The target was the KH-like domain of the GTPase Der from Psychrobacter sp.

Target sequence: FKVSTNRLTQILEDAVAANPPPMSGGRRIKLRYAHLGGHNPPIIVIHGNQTGSLPKSYQRYLENEFRKVFNLEGTPLKVEFKLNT

Starting antibody Fv, numbered sequentially along each chain: VH: EVQLQESGPSLVKPSQTLSLTCSVTGDSVTSLAWSWIRKFPGNKLEYMGYIDSGGDTYYHPSLKSRISITRDTSKNQYYLQLNSVTTEDTATYYCARHSGEYWGQGTSVTVSS VL: DIVLTQSPATLSVTPGDSVSLSCRASQSVSNKLHWYQQKSHESPRLLIKYANTLMSGIPSRFSGSGSGTDFTLSINSVETEDFGMYFCQQLGEDTRTFGGGTKLEIK

Co-folded model of the target and the binder:
């Protein structure tokens, strides 16, 4: 499983455009980019601000969007979130 | 296929409230974000706001005091309410999926005495 | 608000000509710019998302380029169904603004 940061970030941007992340603490959670962070299973690492406040329902939404694009239904795929800066 | 249809009055008097409904089929109003956009005479488009999957809203700052976007998940509809309208609110109003690929046909609203 | 300036306001061409439409943003929007087509009595139709990604079902004669503040929509060999209004939209902030539009009309 190999995919570029640019492609992963484009998938993230499409998912966010279709359904923006919620507000937290009066500010909208912002997701900046995604990259591959591991293999077996694939791990997609998403960077942004306030990522620790992201609801589990939104995290599952993003996981499902990546699974759809890569046709990984029934295959383990992990998405991890990191605070940028 | 996702389809959106606007409905509501075509004529509203100044100072009254404009209320529009968007009926959505082929997708859920709670799965994604949904927008209202209007086109003024002279072909100028204005983005009015949206409601996200969690029910939180964003409104254009110029409309923030007068606009409300709500939804009814059981009817799979979302709504625009614009208070205290003036003739400057005369426009064609569109509902659209926030990502921009599905739009309603538009509904013409005239604000006139 | 981020202001989008589209030029020219009107572009008169003969079918078969190739054209470019300009959209300039008052500040950088990175790649967060969409292009729409709107024909008379129709709703806007999304052509290009994120500056250069062609939407499914849009003919390959359409393409987008640019980033930051300067963006271009190109139509290679205009066909009769392409005449109408073209709008750019920025998504660099929650207040998603549109350009004033370019009218593509037959010469």
């Amino acid at each position: 499983f190999k995919v570029s940061t640019n492609r992963l970030t484009q998938i993230l941007e499409d998912a966010v455009a279709a359904n923006p992340p919620p507000m937290s603490g009066g500010r909208r959670i912002k997701l900046r980019y995604a990259h591959l962070g591991g293999h077996n299973p694939p791990i997609i690492v998403i960077h942004g601000n306030q990522t620790g406040s992201l609801p589990k329902s939104y995290q599952r939404y993003l996981e499902n969007e990546f699974r759809k694009v890569f046709n990984l239904e029934g295959t383990p795929l992990k998405v991890e979130f990191k605070l940028n800066t | 296929e996702v389809q959106l249809q606007e409905s509501g009055p075509s004529l509203v008097k100044p100072s009254q409230t404009l209320s529009l409904t968007c009926s959505v089929t082929g997708d859920s109003v709670t799965s994604l974000a949904w927008s209202w956009i209007r086109k003024f005479p002279g072909n100028k488009l204005e983005y009015m706001g949206y409601i996200d999957s969690g029910g939180d809203t964003y409104y254009h700052p110029s409309l923030k005091s007068r606009i409300s976007i709500t939804r009814d998940t059981s009817k799979n509809q979302y709504y625009l309410q614009l208070n205290s309208v003036t003739t400057e609110d005369t426009a064609t109003y569109y509902c659209a999926r926030h990502s921009g690929e599905y739009w309603g046909q538009g509904t013409s609203v005239t604000v006139s005495s | 608000d981020i202001v989008l300036t589209q030029s020219p306001a009107t572009l008169s061409v003969t079918p078969g000509d190739s054209v470019s439409l300009s959209c300039r943003a008052s500040q950088s929007v990175s790649n967060k710019l969409h292009w729409y087509q709107q024909k008379s009595h129709e709703s806007p139709r999304l052509l290009i998302k994120y500056a250069n990604t062609l939407m499914s079902g849009i003919p390959s004669r359409f393409s987008g380029s640019g980033s930051g503040t300067d963006f271009t929509l190109s139509i290679n060999s205009v066909e009769t169904e392409d005449f109408g209004m073209y709008f750019c939209q920025q998504l660099g902030e929650d207040t998603r603004t549109f350009g004033g539009g370019t009218k593509l009309e037959i010469k």

All structures and binding changes described here were computed, and none was measured in the lab.

## Variant 1: VL position 92

With VL G92→Y in place, the target was predicted to be engaged about as well as by the starting design, which had no reliable pose. The new CDR-L3 tyrosine only grazed target K30, apparently too little contact to matter. The starting design remained the parent sequence.

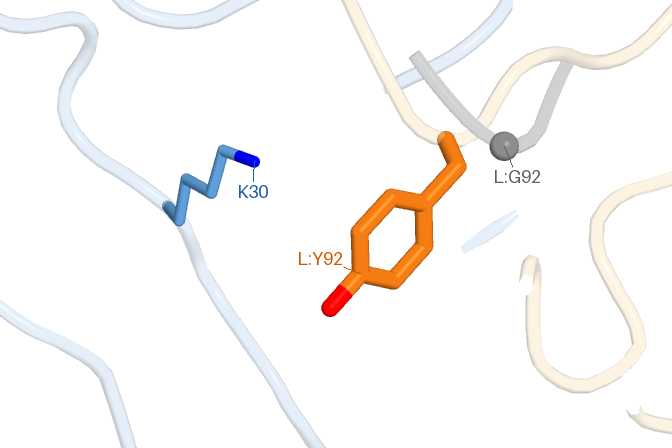
VL G92→Y near target K30, with the old side chain in gray, the new one in orange and the target in blue. Throughout, dashed lines are the polar contacts of just the one model drawn; the discussion ignores those that don't recur across predictions.

## Variant 2: VH position 58

The predicted effect of VH Y58→D on binding was favorable. The CDR-H2 aspartate lay at the edge of contact with R28, in a target loop. Charge attraction is a plausible explanation, although the uncertain starting pose allowed no comparison with the tyrosine. This variant became the parent sequence.

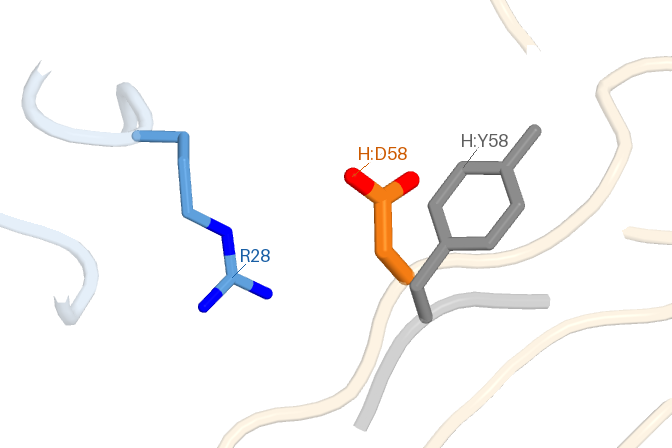
VH Y58→D with target R28.

## Variant 3: VH position 98

For VH H98→F, predicted affinity decreased relative to the parent sequence. The CDR-H3 histidine had rested against target P20, whereas phenylalanine left no reliable pose. A larger ring unable to form hydrogen bonds may have suited this site poorly. The mutation was dropped.

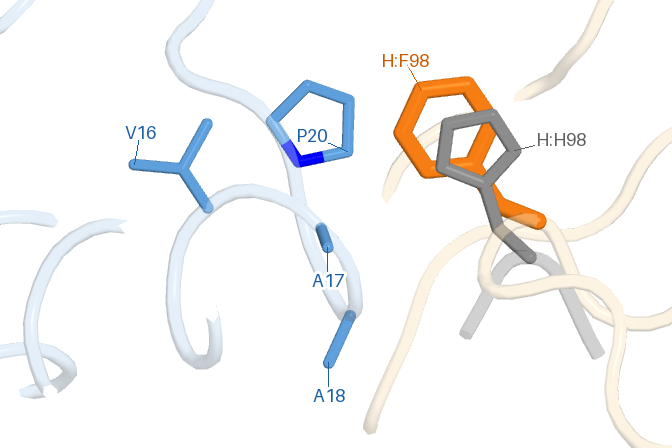
VH H98→F with target V16, A17, A18 and P20.

## Variant 4: VH position 56

With VH D56→S, modelled binding was about as good as before. The CDR-H2 aspartate had lain against target M23 and hydrogen-bonded to its backbone, while serine made no lasting contact. VH Y50, D52 and T57 also lost their interactions with target R28. These losses did not explain the neutral result, and D56 was retained.

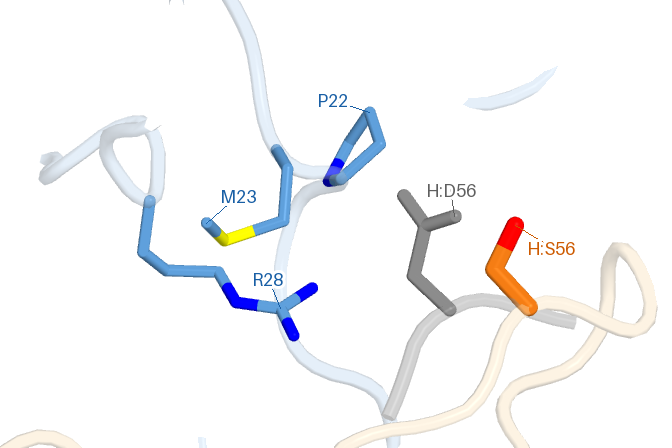
VH D56→S with target P22, M23 and R28.

## Variant 5: VH positions 32 and 98

The computed effect of VH L32→N/H98→Y on binding was strongly detrimental. L32 in CDR-H1 had nestled against target A18 and Y61, and H98 against target P20, but the variant could not be placed with confidence. Asparagine offered less nonpolar surface and tyrosine added bulk, so either could have contributed. Neither was kept.

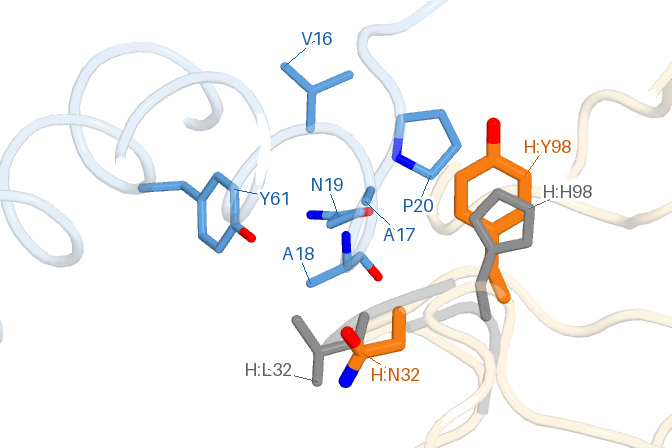
VH L32→N/H98→Y with target V16, A17, A18, N19, P20 and Y61.

## Variant 6: VH position 101

For VH E101→T, predicted affinity roughly matched that of the parent sequence. Neither side chain at this CDR-H3 position touched the target consistently, which probably explains why removing the charge mattered little. E101 stayed.

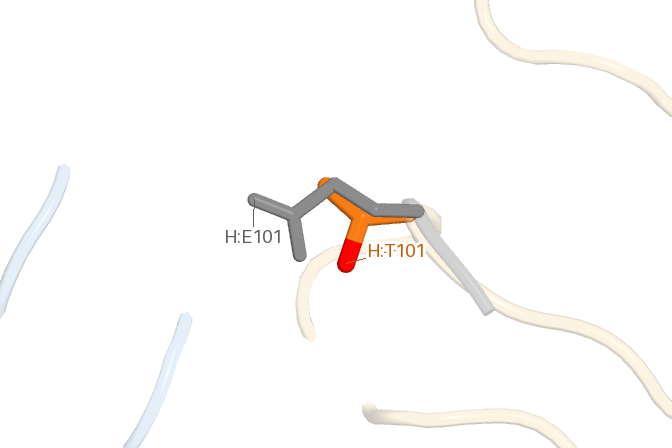
VH E101→T, with no target residue close enough to be drawn.

## Variant 7: VH position 33 and VL position 50

With VH A33→P/VL Y50→D in place, the target was predicted to be engaged far worse, and the pose became uncertain. VH A33 in CDR-H1 had formed a backbone-to-backbone hydrogen bond with target A18. VL Y50 in CDR-L2 had covered Q10, E13 and D14 on a target helix and hydrogen-bonded to the E13 backbone.

Proline lacks a backbone NH and restricts loop geometry, while aspartate would bring negative charge to an already acidic patch. The two possible causes were not separated, and both mutations were discarded.

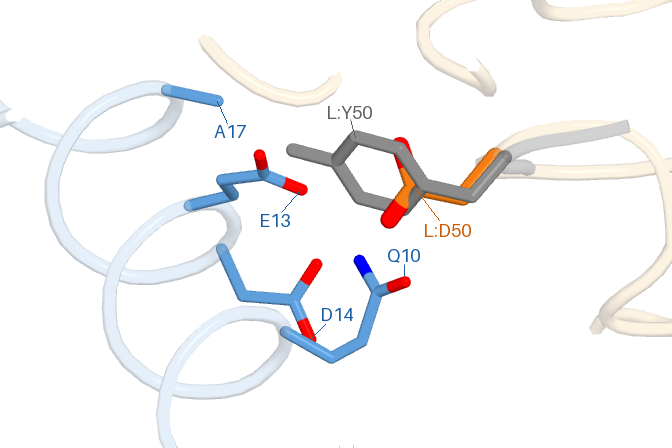
VL Y50→D, from the variant laid onto the earlier design's pose, with target Q10, E13, D14 and A17.

## Variant 8: VH position 32

The modelled effect of VH L32→Y on binding was favorable. Like leucine, tyrosine packed against target A18 and Y61, but it also reached target E65 and hydrogen-bonded to both E65 and K68. A ring tipped with a hydroxyl seemed well suited to this nonpolar patch with charged neighbors. Although VH D56 lost its bond to the target M23 backbone, this variant became the parent sequence.

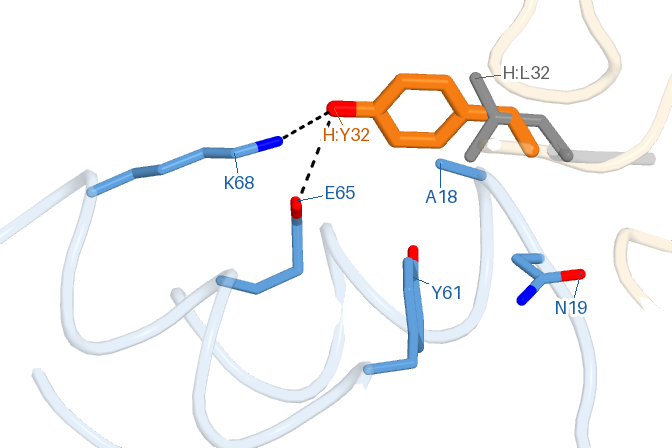
VH L32→Y with target A18, N19, Y61, E65 and K68.

## Variant 9: VH position 50

For VH Y50→E, predicted affinity fell far below that of the parent sequence. This CDR-H2 tyrosine had leaned on target P20 and hydrogen-bonded to target R28, and glutamate gave no dependable pose. An acid might in principle pair with R28, but the ring's packing against proline was probably more valuable. Y50 was retained.

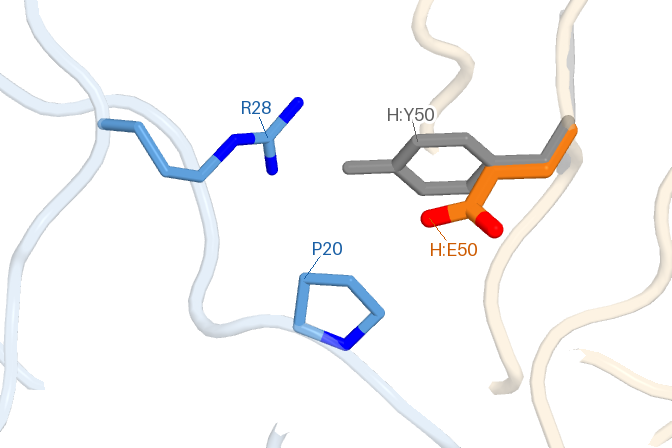
VH Y50→E, laid onto the earlier design's pose, with target P20 and R28.

## Variant 10: VH positions 32 and 56

With VH Y32→H/D56→P, modelled binding was much weaker and no convincing pose emerged. The shorter histidine may have been unable to span target A18, Y61, E65 and K68 as tyrosine had. D56 had only brushed target P22, but proline could have distorted CDR-H2. Neither mutation could be singled out, and neither was kept.

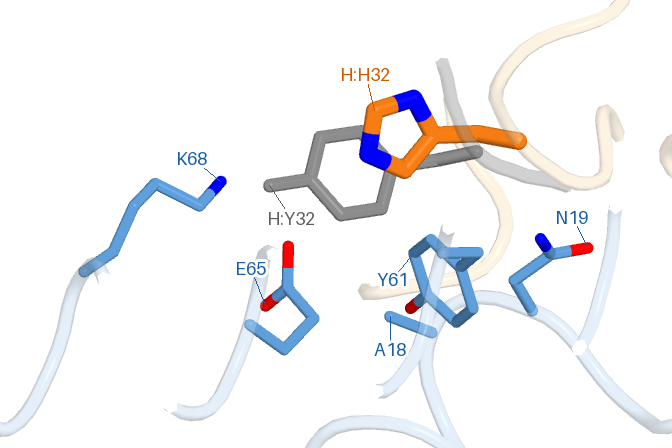
VH Y32→H with target A18, N19, Y61, E65 and K68.

## Variant 11: VH position 57

The predicted effect of VH T57→D on binding was essentially neutral. The CDR-H2 threonine had been in marginal contact with target R28, and aspartate formed no persistent interaction. Simply adding an acid near this arginine appeared insufficient, and T57 stayed.

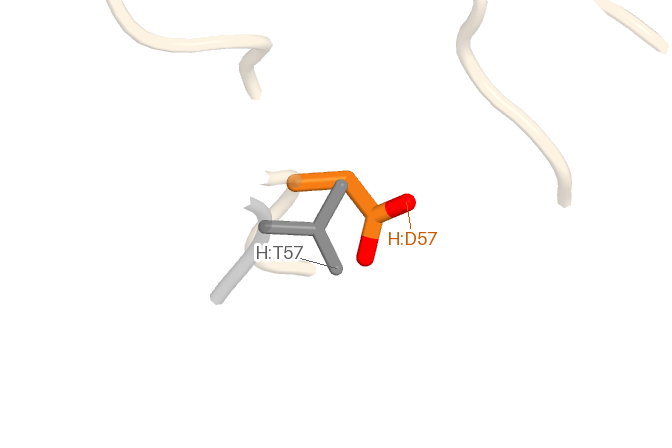
VH T57→D, with no target residue close enough to be drawn.

## Variant 12: VL position 96

For VL R96→I, computed affinity decreased relative to the parent sequence. The CDR-L3 arginine had hydrogen-bonded to the backbone of target A17, which an isoleucine side chain cannot do. VH S99 gained a backbone bond to the same residue, but this apparently did not compensate. R96 was retained.

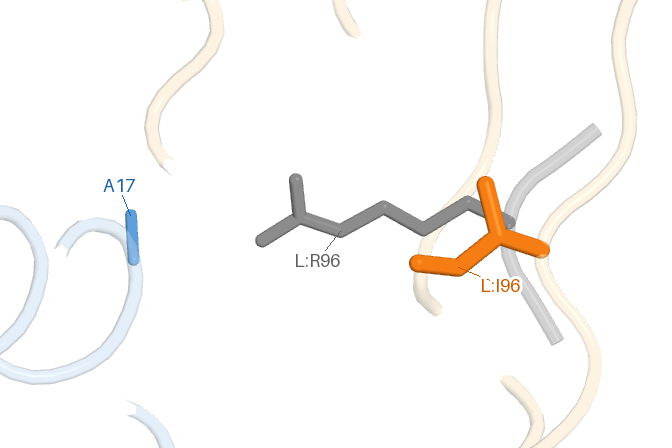
VL R96→I with target A17.

## Variant 13: VL position 91

With VL L91→F in place, the target was predicted to be engaged less well. Leucine in CDR-L3 had just reached target A17, while phenylalanine made no stable contact. VL R96 also lost its bond to the A17 backbone, suggesting that the larger ring disturbed a useful neighbor. The mutation was dropped.

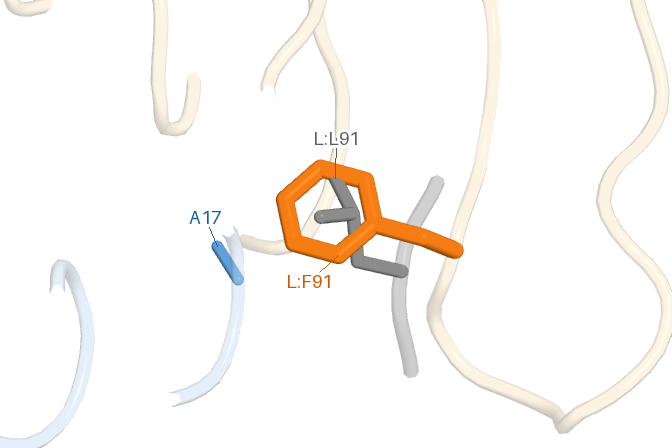
VL L91→F with target A17.

## Variant 14: VH position 98 and VL position 50

The predicted effect of VH H98→N/VL Y50→R on binding was strongly favorable. VH N98 exchanged histidine's packing on target P20 for a hydrogen bond to the target A17 backbone. At VL position 50, tyrosine had contacted target E13 and bonded to its backbone. Arginine instead lay along target Q10 and E13 and formed salt bridges with E13 and D14. Nearby, VL N31 gained a hydrogen bond to target E13, and framework residue VL K49 settled against target D14.

Both mutations made chemical sense, with a small amide meeting the backbone and a positive charge meeting the acidic helix, but neither was tested alone. Together they entered the parent sequence.

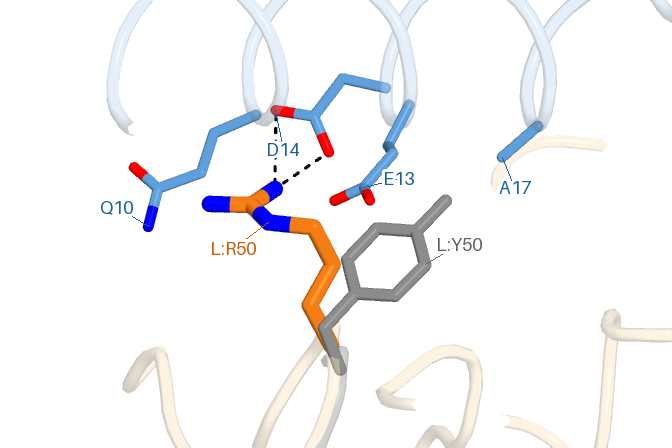
VL Y50→R with target Q10, E13, D14 and A17.

## Variant 15: VH position 33

For VH A33→S, predicted affinity was about level with the parent sequence. Serine preserved the backbone bond to target A18 and added a hydrogen bond to target N19, but VH N98 lost its bond to target A17. The gain and loss may have cancelled, and A33 stayed.

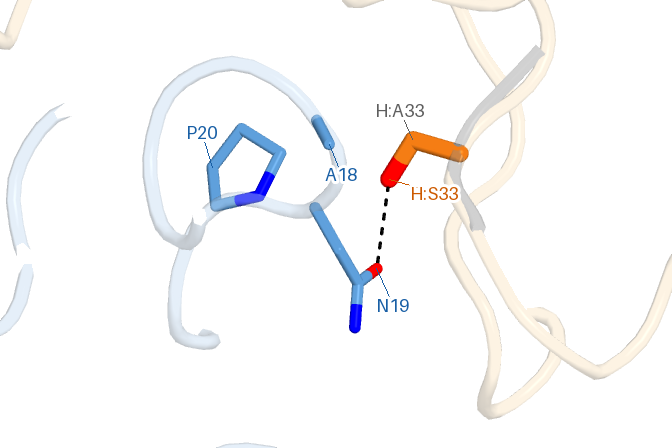
VH A33→S with target A18, N19 and P20.

## What the predictions favored

The best design overall was variant 14, carrying VH L32→Y/Y58→D/H98→N and VL Y50→R. It had a confidently modelled interface and was predicted to bind far better than the starting design.

Final sequence: VH: EVQLQESGPSLVKPSQTLSLTCSVTGDSVTSYAWSWIRKFPGNKLEYMGYIDSGGDTDYHPSLKSRISITRDTSKNQYYLQLNSVTTEDTATYYCARNSGEYWGQGTSVTVSS VL: DIVLTQSPATLSVTPGDSVSLSCRASQSVSNKLHWYQQKSHESPRLLIKRANTLMSGIPSRFSGSGSGTDFTLSINSVETEDFGMYFCQQLGEDTRTFGGGTKLEIK

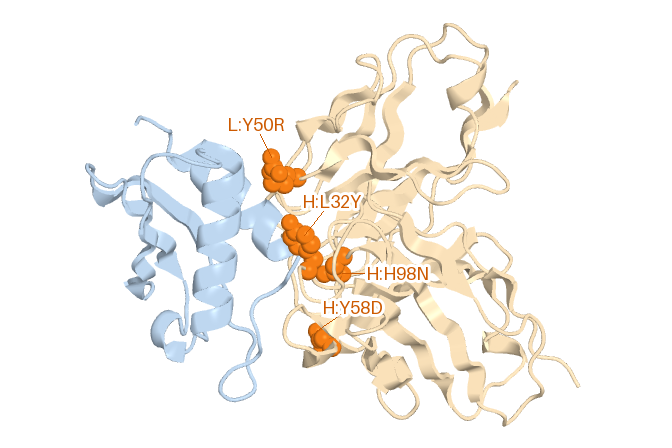
The whole final complex, with the target in pale blue, the binder in pale orange and side chains that differ from the start as orange spheres.

The predictions favored complementary charges on the target's charged patches. VL R50 and K49 formed salt bridges with the acidic E13/D14 patch, supported by a hydrogen bond from VL N31. In the target's loops, R28 paired with VH D58 and K30 with VL E93.

Between these patches, the models favored hydrogen-bonding groups for target A17 to N19. VH N98 and VL R96 bonded to the A17 backbone, the VH A33 backbone to A18, and VH S53 to N19, while VH S99 packed against A18. Tyrosine suited two sites: VH 50 against target P20, and VH 32 against target A18 and Y61, with its hydroxyl reaching E65 and K68.

The predictions argued against phenylalanine at VH 98 or VL 91, glutamate at VH 50 and isoleucine at VL 96. Prolines at VH 33 or 56, smaller polar residues at VH 32, tyrosine at VH 98 and an acid at VL 50 also looked best avoided, though each was tested only alongside another mutation.